# A minibinder against an FKBP-type peptidyl-prolyl cis-trans isomerase from Spirochaetales

Target sequence: GTGTKVQAGNTVSVNYKGMFLNGEVFDASDFHGGPFQFQAGAGRVIPGWDQMVLDMKKGEKRIAVLPPELAYGERGAGGVIPPNAFLVFEMELVAIK

Starting binder: MTRMERWREFAEGNDDGLLAKAEEIERLYFATSDPEERRLLTRLIARLIFRYAGTDPSAAYII

The two are predicted to dock like this:
């Protein structure tokens, strides 16, 4: 990216695609009609997402492998994410507010 | 072709080697409680996936 770097406390808007290691998509911002907005560094999303965005600049696109400790851990997420799942996220930072 | 499309084709295609290697590293991850070993094993999975996707390693940064 070429824009301002994210700071903790900024509200960010991201496009994302979440996949299991086998490439199966379990979630994407496109499923929800557009970018997802959250407060960076506030612990309101999985820890891997906070780590990703705090190292990003506006317009940047990254792909990351998240171990379960930085995602949904042993608990998983409601039958969608099994326990102890490694996840792959593609993320694009479209706005810092 | 995007890097995720390349990775997805490789992971979903006839190349079972990628998935099998990732699954083996995943087993090693759960066989250790050492945080440093877990970090190394996560980076190995990322290198495997991103090598086949042609992804810039700097974009694959995980702590």
């Amino acid at each position: 990216g070429t824009g301002t770097k994210v700071q903790a406390g900024n509200t960010v808007s991201v496009n994302y695609k979440g996949m299991f290691l086998n490439g199966e998509v379990f979630d994407a911002s496109d499923f929800h009609g557009g970018p997802f907005q959250f407060q960076a560094g506030a612990g309101r999303v999985i820890p891997g997402w906070d780590q990703m965005v705090l190292d990003m600049k506006k317009g940047e696109k990254r792909i990351a492998v998240l171990p379960p400790e930085l995602a949904y851990g042993e608990r998983g997420a409601g039958g969608v994410i099994p326990p102890n799942a490694f996840l792959v996220f593609e993320m694009e930072l479209v706005a810092i507010k | 072709m995007t890097r995720m499309e390349r990775w997805r084709e490789f992971a979903e295609g006839n190349d079972d080697g990628l998935l099998a290697k990732a699954e083996e590293i995943e087993r090693l991850y759960f066989a250790t409680s050492d945080p440093e070993e877990r970090r190394l094993l996560t980076r190995l999975i990322a290198r495997l996936i991103f090598r086949y996707a042609g992804t810039d390693p700097s974009a694959a940064y995980i702590i």

All structures and outcomes described here were predicted by a model, and none was measured in an experiment.

## The helical face

The first design changed the binder's Leu19 to Phe and Ile49 to Ser, and one would expect it to bind far more weakly than the starting binder. Leu19, in helix 2, had rested against the target's Asn22, while Ile49, in helix 3, had only grazed the target's Leu21 and Val65. The variant had no reliable pose. A polar serine may have suited that greasy patch poorly, but either change could have been responsible, and the starting binder remained the incumbent.

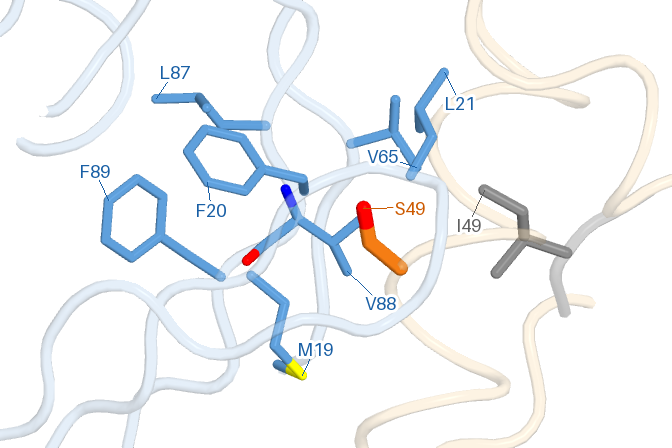
Ile49 to Ser, overlaid on the earlier pose near the target's Leu21, Val65 and Val88, with the old side chain gray, the new one orange and target residues blue. In every panel, a dashed line is a polar contact in that particular model; the text follows the consensus of the predictions, so the two can differ.

When introduced together, Arg3 to Ile and Tyr29 to Arg severely impaired predicted binding. Arg3, in helix 1, had lain against the target's Ile63, and Tyr29, in helix 2, had covered the target's Pro67, Pro68 and Phe86. The model could not place the variant with confidence. Aromatic rings stack well on prolines, so a flexible, charged arginine was plausibly a poor substitute, though its effect was not isolated.

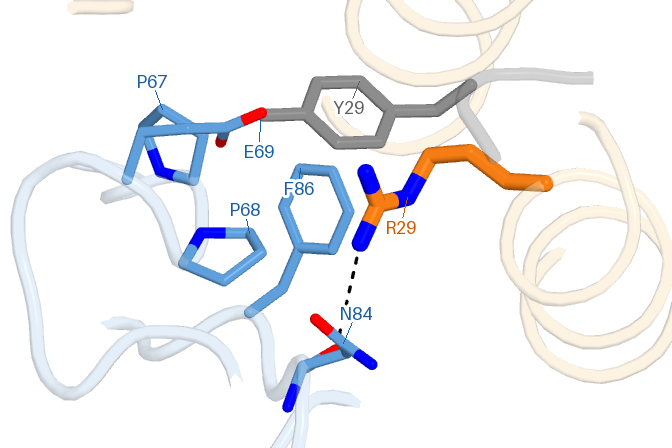
Tyr29 to Arg, with the target's Pro67, Pro68, Glu69 and Phe86.

With Ile45 to Ala and Phe50 to Ile, the complex was predicted to form less readily. Both positions lay in helix 3, where Ile45 had met the target's Leu21 and Phe86, and Phe50 the target's strand from Ile63 to Val65. Both changes removed hydrophobic bulk, and no dependable pose emerged.

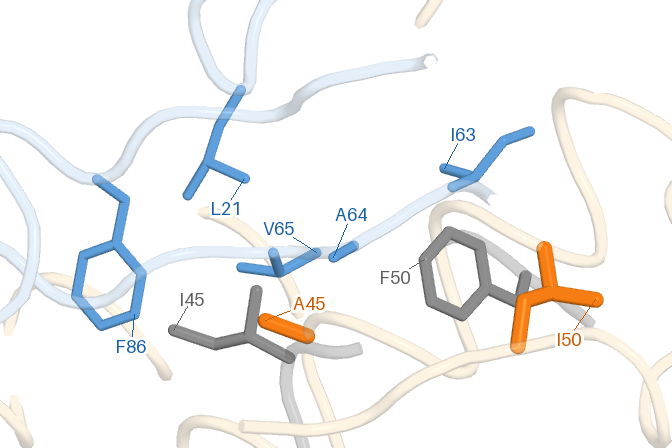
Ile45 to Ala and Phe50 to Ile, with the target's Leu21, Ile63, Val65 and Phe86.

Phe50 to Ile alone was predicted to roughly preserve the incumbent's affinity, and was not kept. Isoleucine made no steady contact with the strand that phenylalanine had touched, so that packing appeared dispensable. This pointed to Ala45, alone or in combination, as the cause of the previous loss.

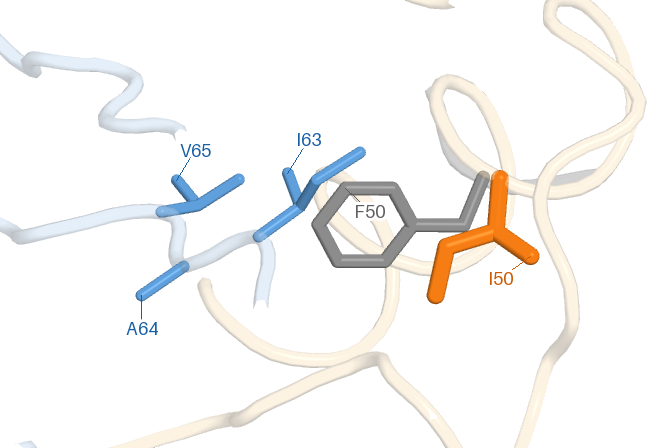
Phe50 to Ile, with the target's Ile63, Ala64 and Val65.

When it came to Glu26 to Ala with Phe30 to His, both in helix 2, modelled binding stayed about where it was. Alanine still touched the target's Phe86, as glutamate had. Histidine kept the phenylalanine's contacts with the target's Pro68 and Asn84, lost Phe86, and added a hydrogen bond to the Asn84 backbone. The new bond may have offset the lost packing. The incumbent stayed in place.

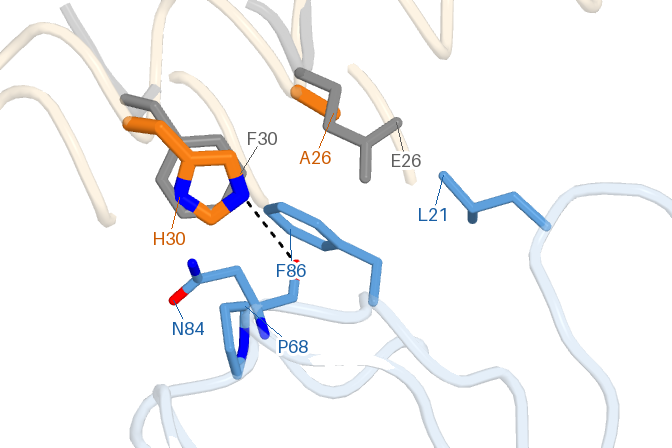
Phe30 to His and Glu26 to Ala, with the target's Pro68, Asn84 and Phe86.

Where Glu26 to Tyr and Ile49 to Trp were made together, predicted affinity climbed steeply. Tyr26 lay against the target's Phe86, as glutamate had. Whereas Ile49 had hardly reached the target, Trp49 packed on its Leu21, Val65 and Val88 and hydrogen-bonded to the Leu21 backbone. The pose shifted, and the binder's Trp7 lost contact with the target's Gly23. An indole offers both a broad nonpolar face and an NH donor, which seemed to suit this patch, although the pair could not yet be separated. This design became the incumbent, carrying both changes forward.

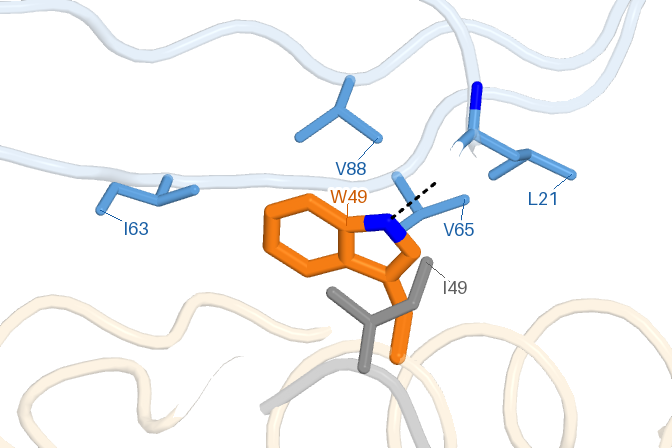
Ile49 to Trp, with the target's Leu21, Ile63, Val65 and Val88.

## The C-terminal loop and helix 3

One would expect the design changing the binder's Ile63 to Gln to bind much more weakly than the new incumbent. This terminal isoleucine had nestled against the target's Gln51, Leu66 and Leu70, whereas glutamine found no lasting contact. The pose moved and several contacts elsewhere disappeared, including that of Trp49 with the target's Val65. The tail apparently needed a nonpolar anchor beside the two leucines.

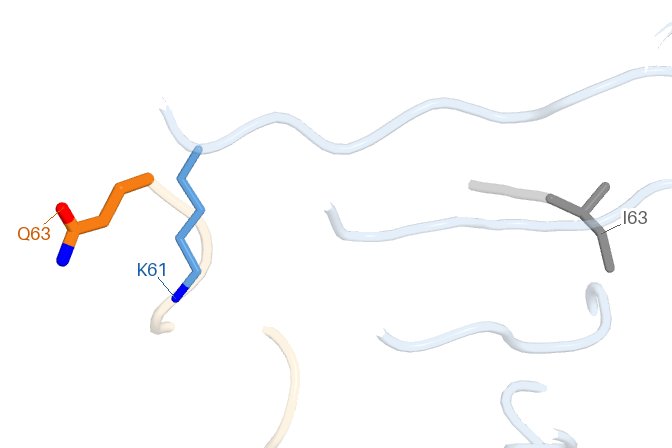
The binder's Ile63 to Gln, with the old binder overlaid on the new pose and the target's Lys61 drawn.

Introduced as a pair, Arg38 to His and Ile63 to Trp greatly impaired computed binding. In helix 3, the salt bridge from Arg38 to the target's Glu69 became a hydrogen bond from histidine. Trp63 retained the isoleucine's partners, and added packing on the target's Pro67 and a hydrogen bond to its Val65 backbone. However, the binder's Tyr61 lost the target's Met52 and Arg62, and Trp7 lost the target's Leu21. The missing charge, a tail displaced by the larger ring, or both could have outweighed the gains.

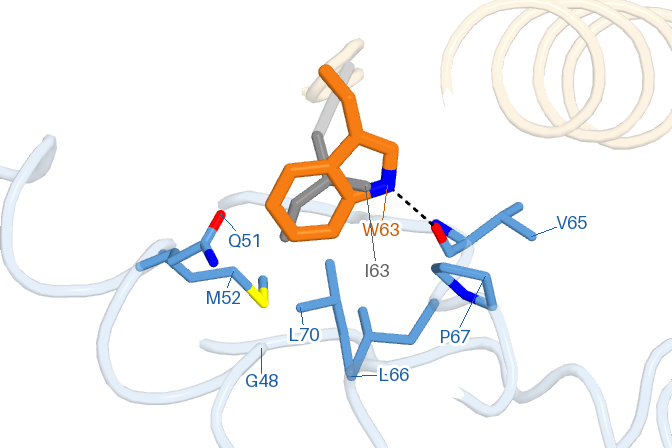
The binder's Ile63 to Trp, with the target's Gln51, Val65, Leu66, Pro67 and Leu70.

Once the binder underwent Trp49 to Asn, its complex was predicted to form far less readily, and no trustworthy pose remained. Asparagine can donate a hydrogen bond, but it has neither the reach nor the nonpolar surface with which tryptophan had spanned the target's Leu21, Val65 and Val88.

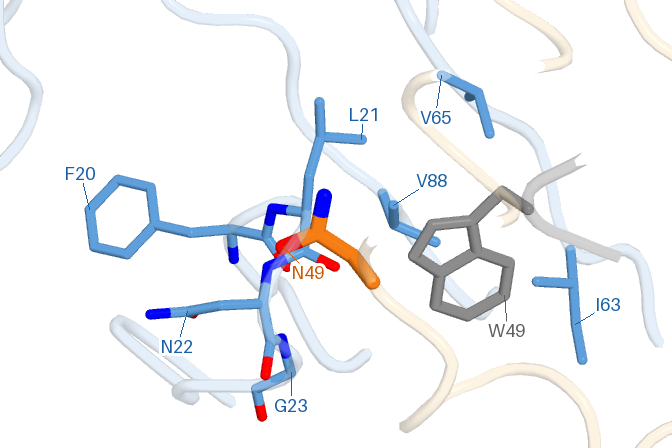
Trp49 to Asn, overlaid on the earlier pose, with the target's Leu21, Val65 and Val88.

Tyr61 to Glu, in the binder's terminal loop, was predicted to reduce affinity sharply. Tyrosine had packed on the target's Met52, Arg62 and Ala64. Glutamate kept both the Arg62 contact and the backbone hydrogen bond to the target's Ile63, and even formed a salt bridge with Arg62, but it lost Met52 and Ala64. Trp7 and Trp49 also each lost a contact. An exposed charge pair seemed a poor trade for the ring's packing.

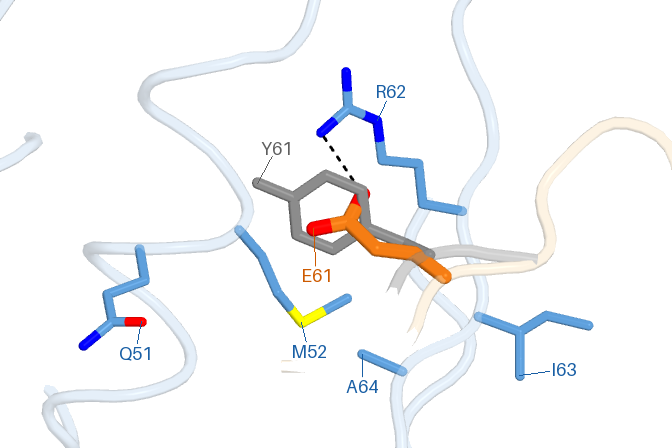
Tyr61 to Glu, with the target's Met52, Arg62, Ile63 and Ala64.

## Contacts around the target's prolines and strands

As for Arg3 to Ile with Tyr29 to Gln, predicted binding got much worse. In the incumbent, Arg3 touched the target's Asn84, while Tyr29 covered the target's Pro67, Pro68 and Phe86 and hydrogen-bonded to its Glu69. The variant could not be placed reliably. Losing the ring was again a plausible cause, but both designs that replaced Tyr29 also carried Ile3, leaving the cause unresolved.

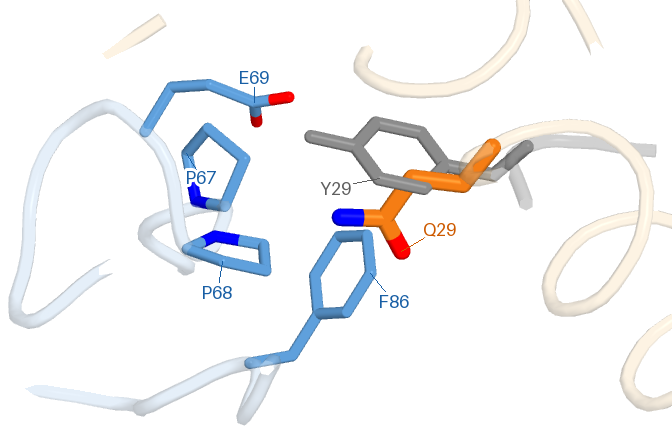
Tyr29 to Gln, overlaid on the earlier pose, with the target's Pro67, Pro68, Glu69 and Phe86.

Where Ser58 to Gly was made in the terminal loop, modelled affinity fell steeply. Serine had only brushed the target's Lys61, and glycine held no steady contact. Nearby, the binder's Ala59 lost its backbone hydrogen bond to the target's Ile63, and Tyr61 lost the target's Ala64. Glycine's flexibility may have loosened the stretch that paired with this strand.

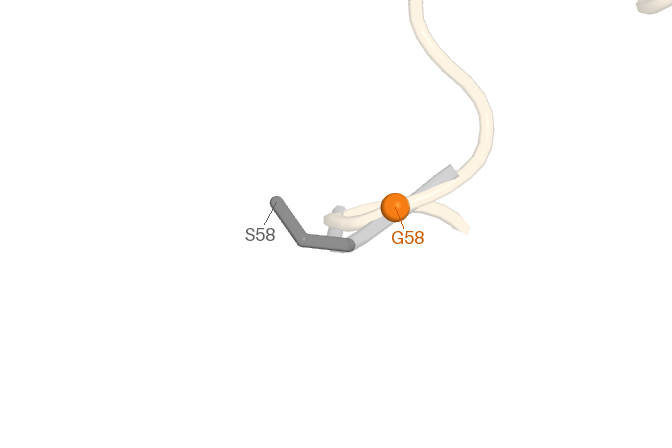
Ser58 to Gly, with no target residue close enough to be drawn.

One would expect the Ile45 to Val design to bind far more weakly than the incumbent. Isoleucine had packed on the target's Phe86, and valine touched both Phe86 and Leu21, while the binder's Tyr61 gained the target's Asp55. These contacts did not explain the loss, although the earlier alanine design had also suggested that this position disliked shortening.

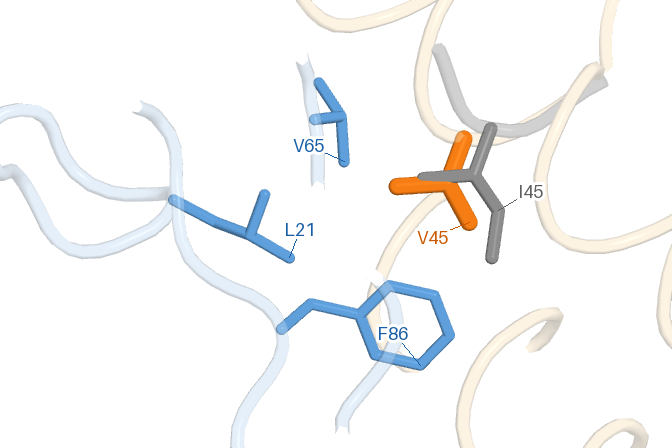
Ile45 to Val, with the target's Leu21, Val65 and Phe86.

When introduced into the incumbent, Arg38 to Glu badly impaired predicted binding and left the pose uncertain. Arginine had packed against the target's Glu69 and formed a salt bridge with it. Reversing the charge presumably turned that attraction into repulsion.

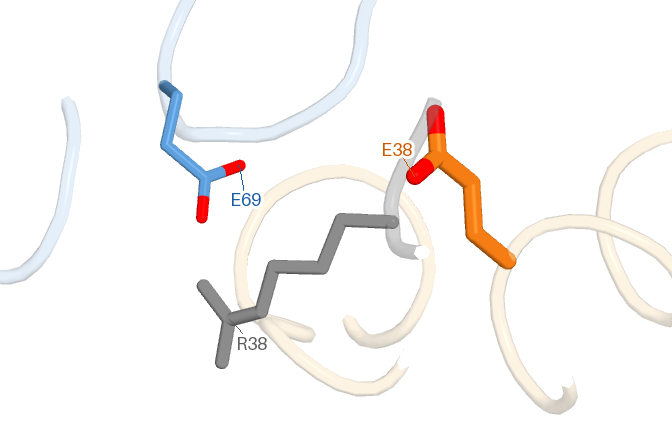
Arg38 to Glu, overlaid on the earlier pose, with the target's Glu69.

With Ala46 to Phe, the complex was expected to form much less readily. The alanine, in helix 3, had sat directly against the target's Val65, and the variant had no credible pose. There was probably no room for a ring where the helix approached the strand so closely.

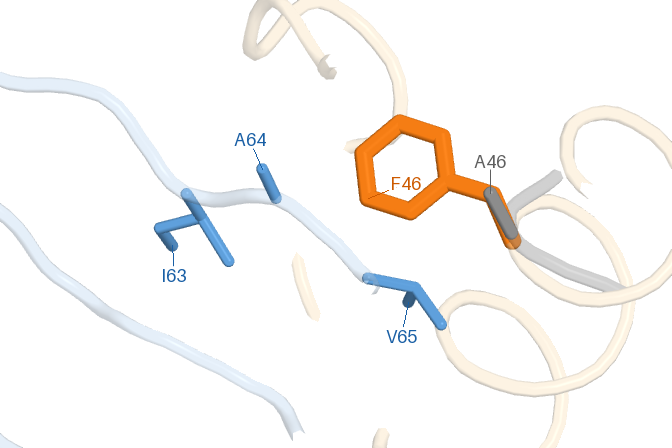
Ala46 to Phe, with the target's Ile63, Ala64 and Val65.

Thr55 to Val was predicted to leave affinity about the same, and was not carried forward. Both of these similarly shaped loop residues rested on the target's Ile63, suggesting that the threonine hydroxyl mattered little. The binder's Tyr61 gained a hydrogen bond to the target's Gln51 backbone, without evident benefit.

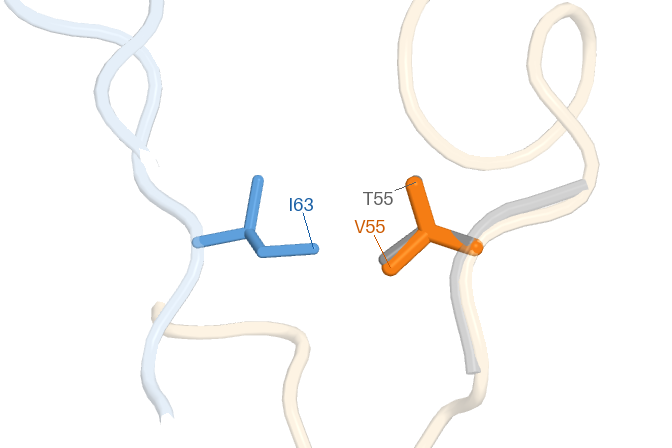
Thr55 to Val, with the target's Ile63.

When it came to Tyr61 to Asn, computed binding got far worse. Asparagine merely skimmed the target's Ile63, giving up the tyrosine's backbone hydrogen bond and its packing on the target's Met52, Arg62 and Ala64. The binder's Ala59 lost its own backbone bond, and the binder's Ile63 left the target's Gln51. As with glutamate, a smaller polar residue seemed unable to do the ring's work.

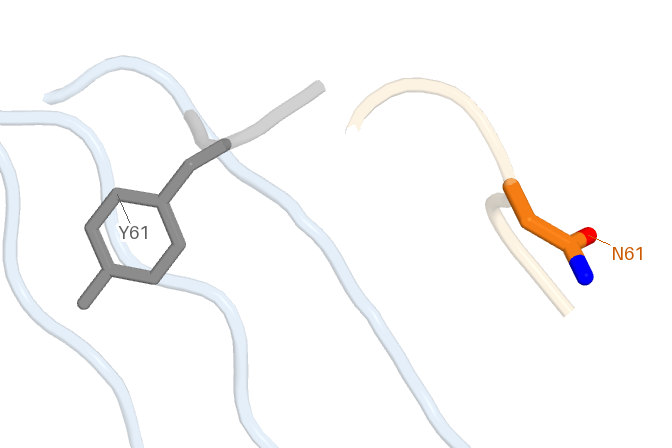
Tyr61 to Asn, with the old binder overlaid on the new pose and no target residue near enough to draw.

Where Phe10 to Leu and Trp49 to Ile were combined, predicted affinity dropped heavily, and no pose was convincing. Phe10, in helix 1, had only lightly touched the target's Leu21 and Asn22. Restoring Ile49 removed the indole's broad packing and its hydrogen bond to the target's Leu21. That probably contributed, but the starting binder had held a pose with Ile49, so Leu10 may have mattered too.

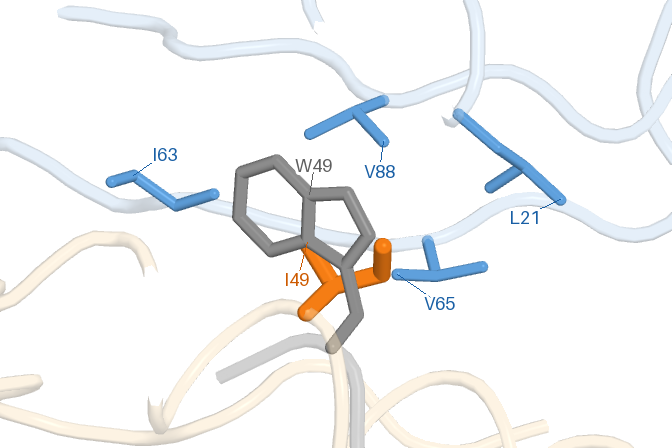
Trp49 to Ile, with the target's Leu21, Ile63, Val65 and Val88.

One would expect the Tyr26 to Glu design to bind more tightly than the incumbent. The restored glutamate touched the target's Phe86 just as tyrosine had, while Trp7 lost the target's Leu21 and Arg38 kept its salt bridge with less packing. The contacts offered no clear reason for the gain. This design became the incumbent, and it showed that the earlier predicted improvement had come from Trp49.

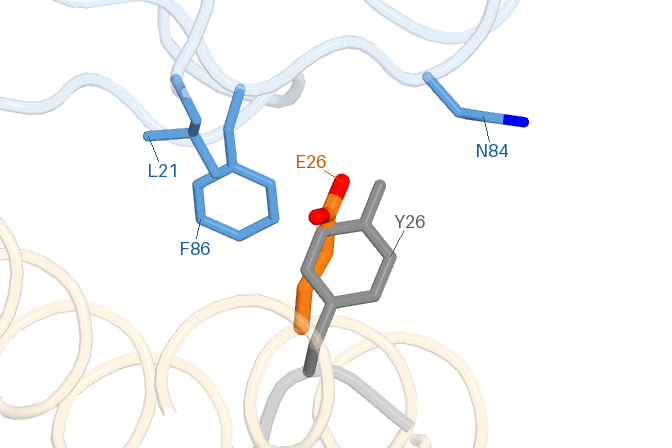
Tyr26 to Glu, with the target's Leu21, Asn84 and Phe86.

## The interface as a whole

The best design differed from the start only by Ile49 to Trp. It had a confidently modelled interface and was predicted to bind far better.

Final binder: MTRMERWREFAEGNDDGLLAKAEEIERLYFATSDPEERRLLTRLIARLWFRYAGTDPSAAYII

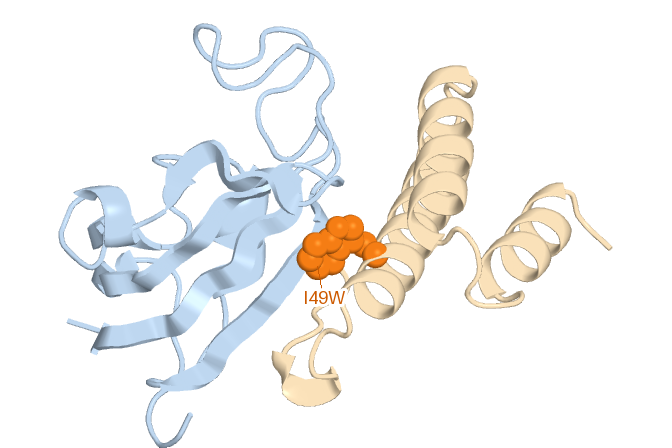
The whole final complex, with the target pale blue, the binder pale orange and the side chain that differs from the start as orange spheres.

The predictions favored a helix 3 with tryptophan at 49, covering the target's Leu21, Val65 and Val88 and bonding to the Leu21 backbone. Alongside it, they favored a small residue at 46, isoleucine at 45, and a positive arginine at 38 facing the target's Glu69. In the binder's tail, they favored serine over glycine at 58, an aromatic ring at 61 by the target's Met52, and a nonpolar isoleucine at 63 by the target's Leu66 and Leu70.

In helix 2, glutamate was preferred to tyrosine at 26, and Tyr29 looked worth keeping against the target's prolines, though it was never changed alone. Binder positions 30, 50 and 55 tolerated the substitutions tried. The predictions argued against small polar residues at 49, polar replacements at 61 or 63, shortening at 45, bulk at 46 and negative charge at 38.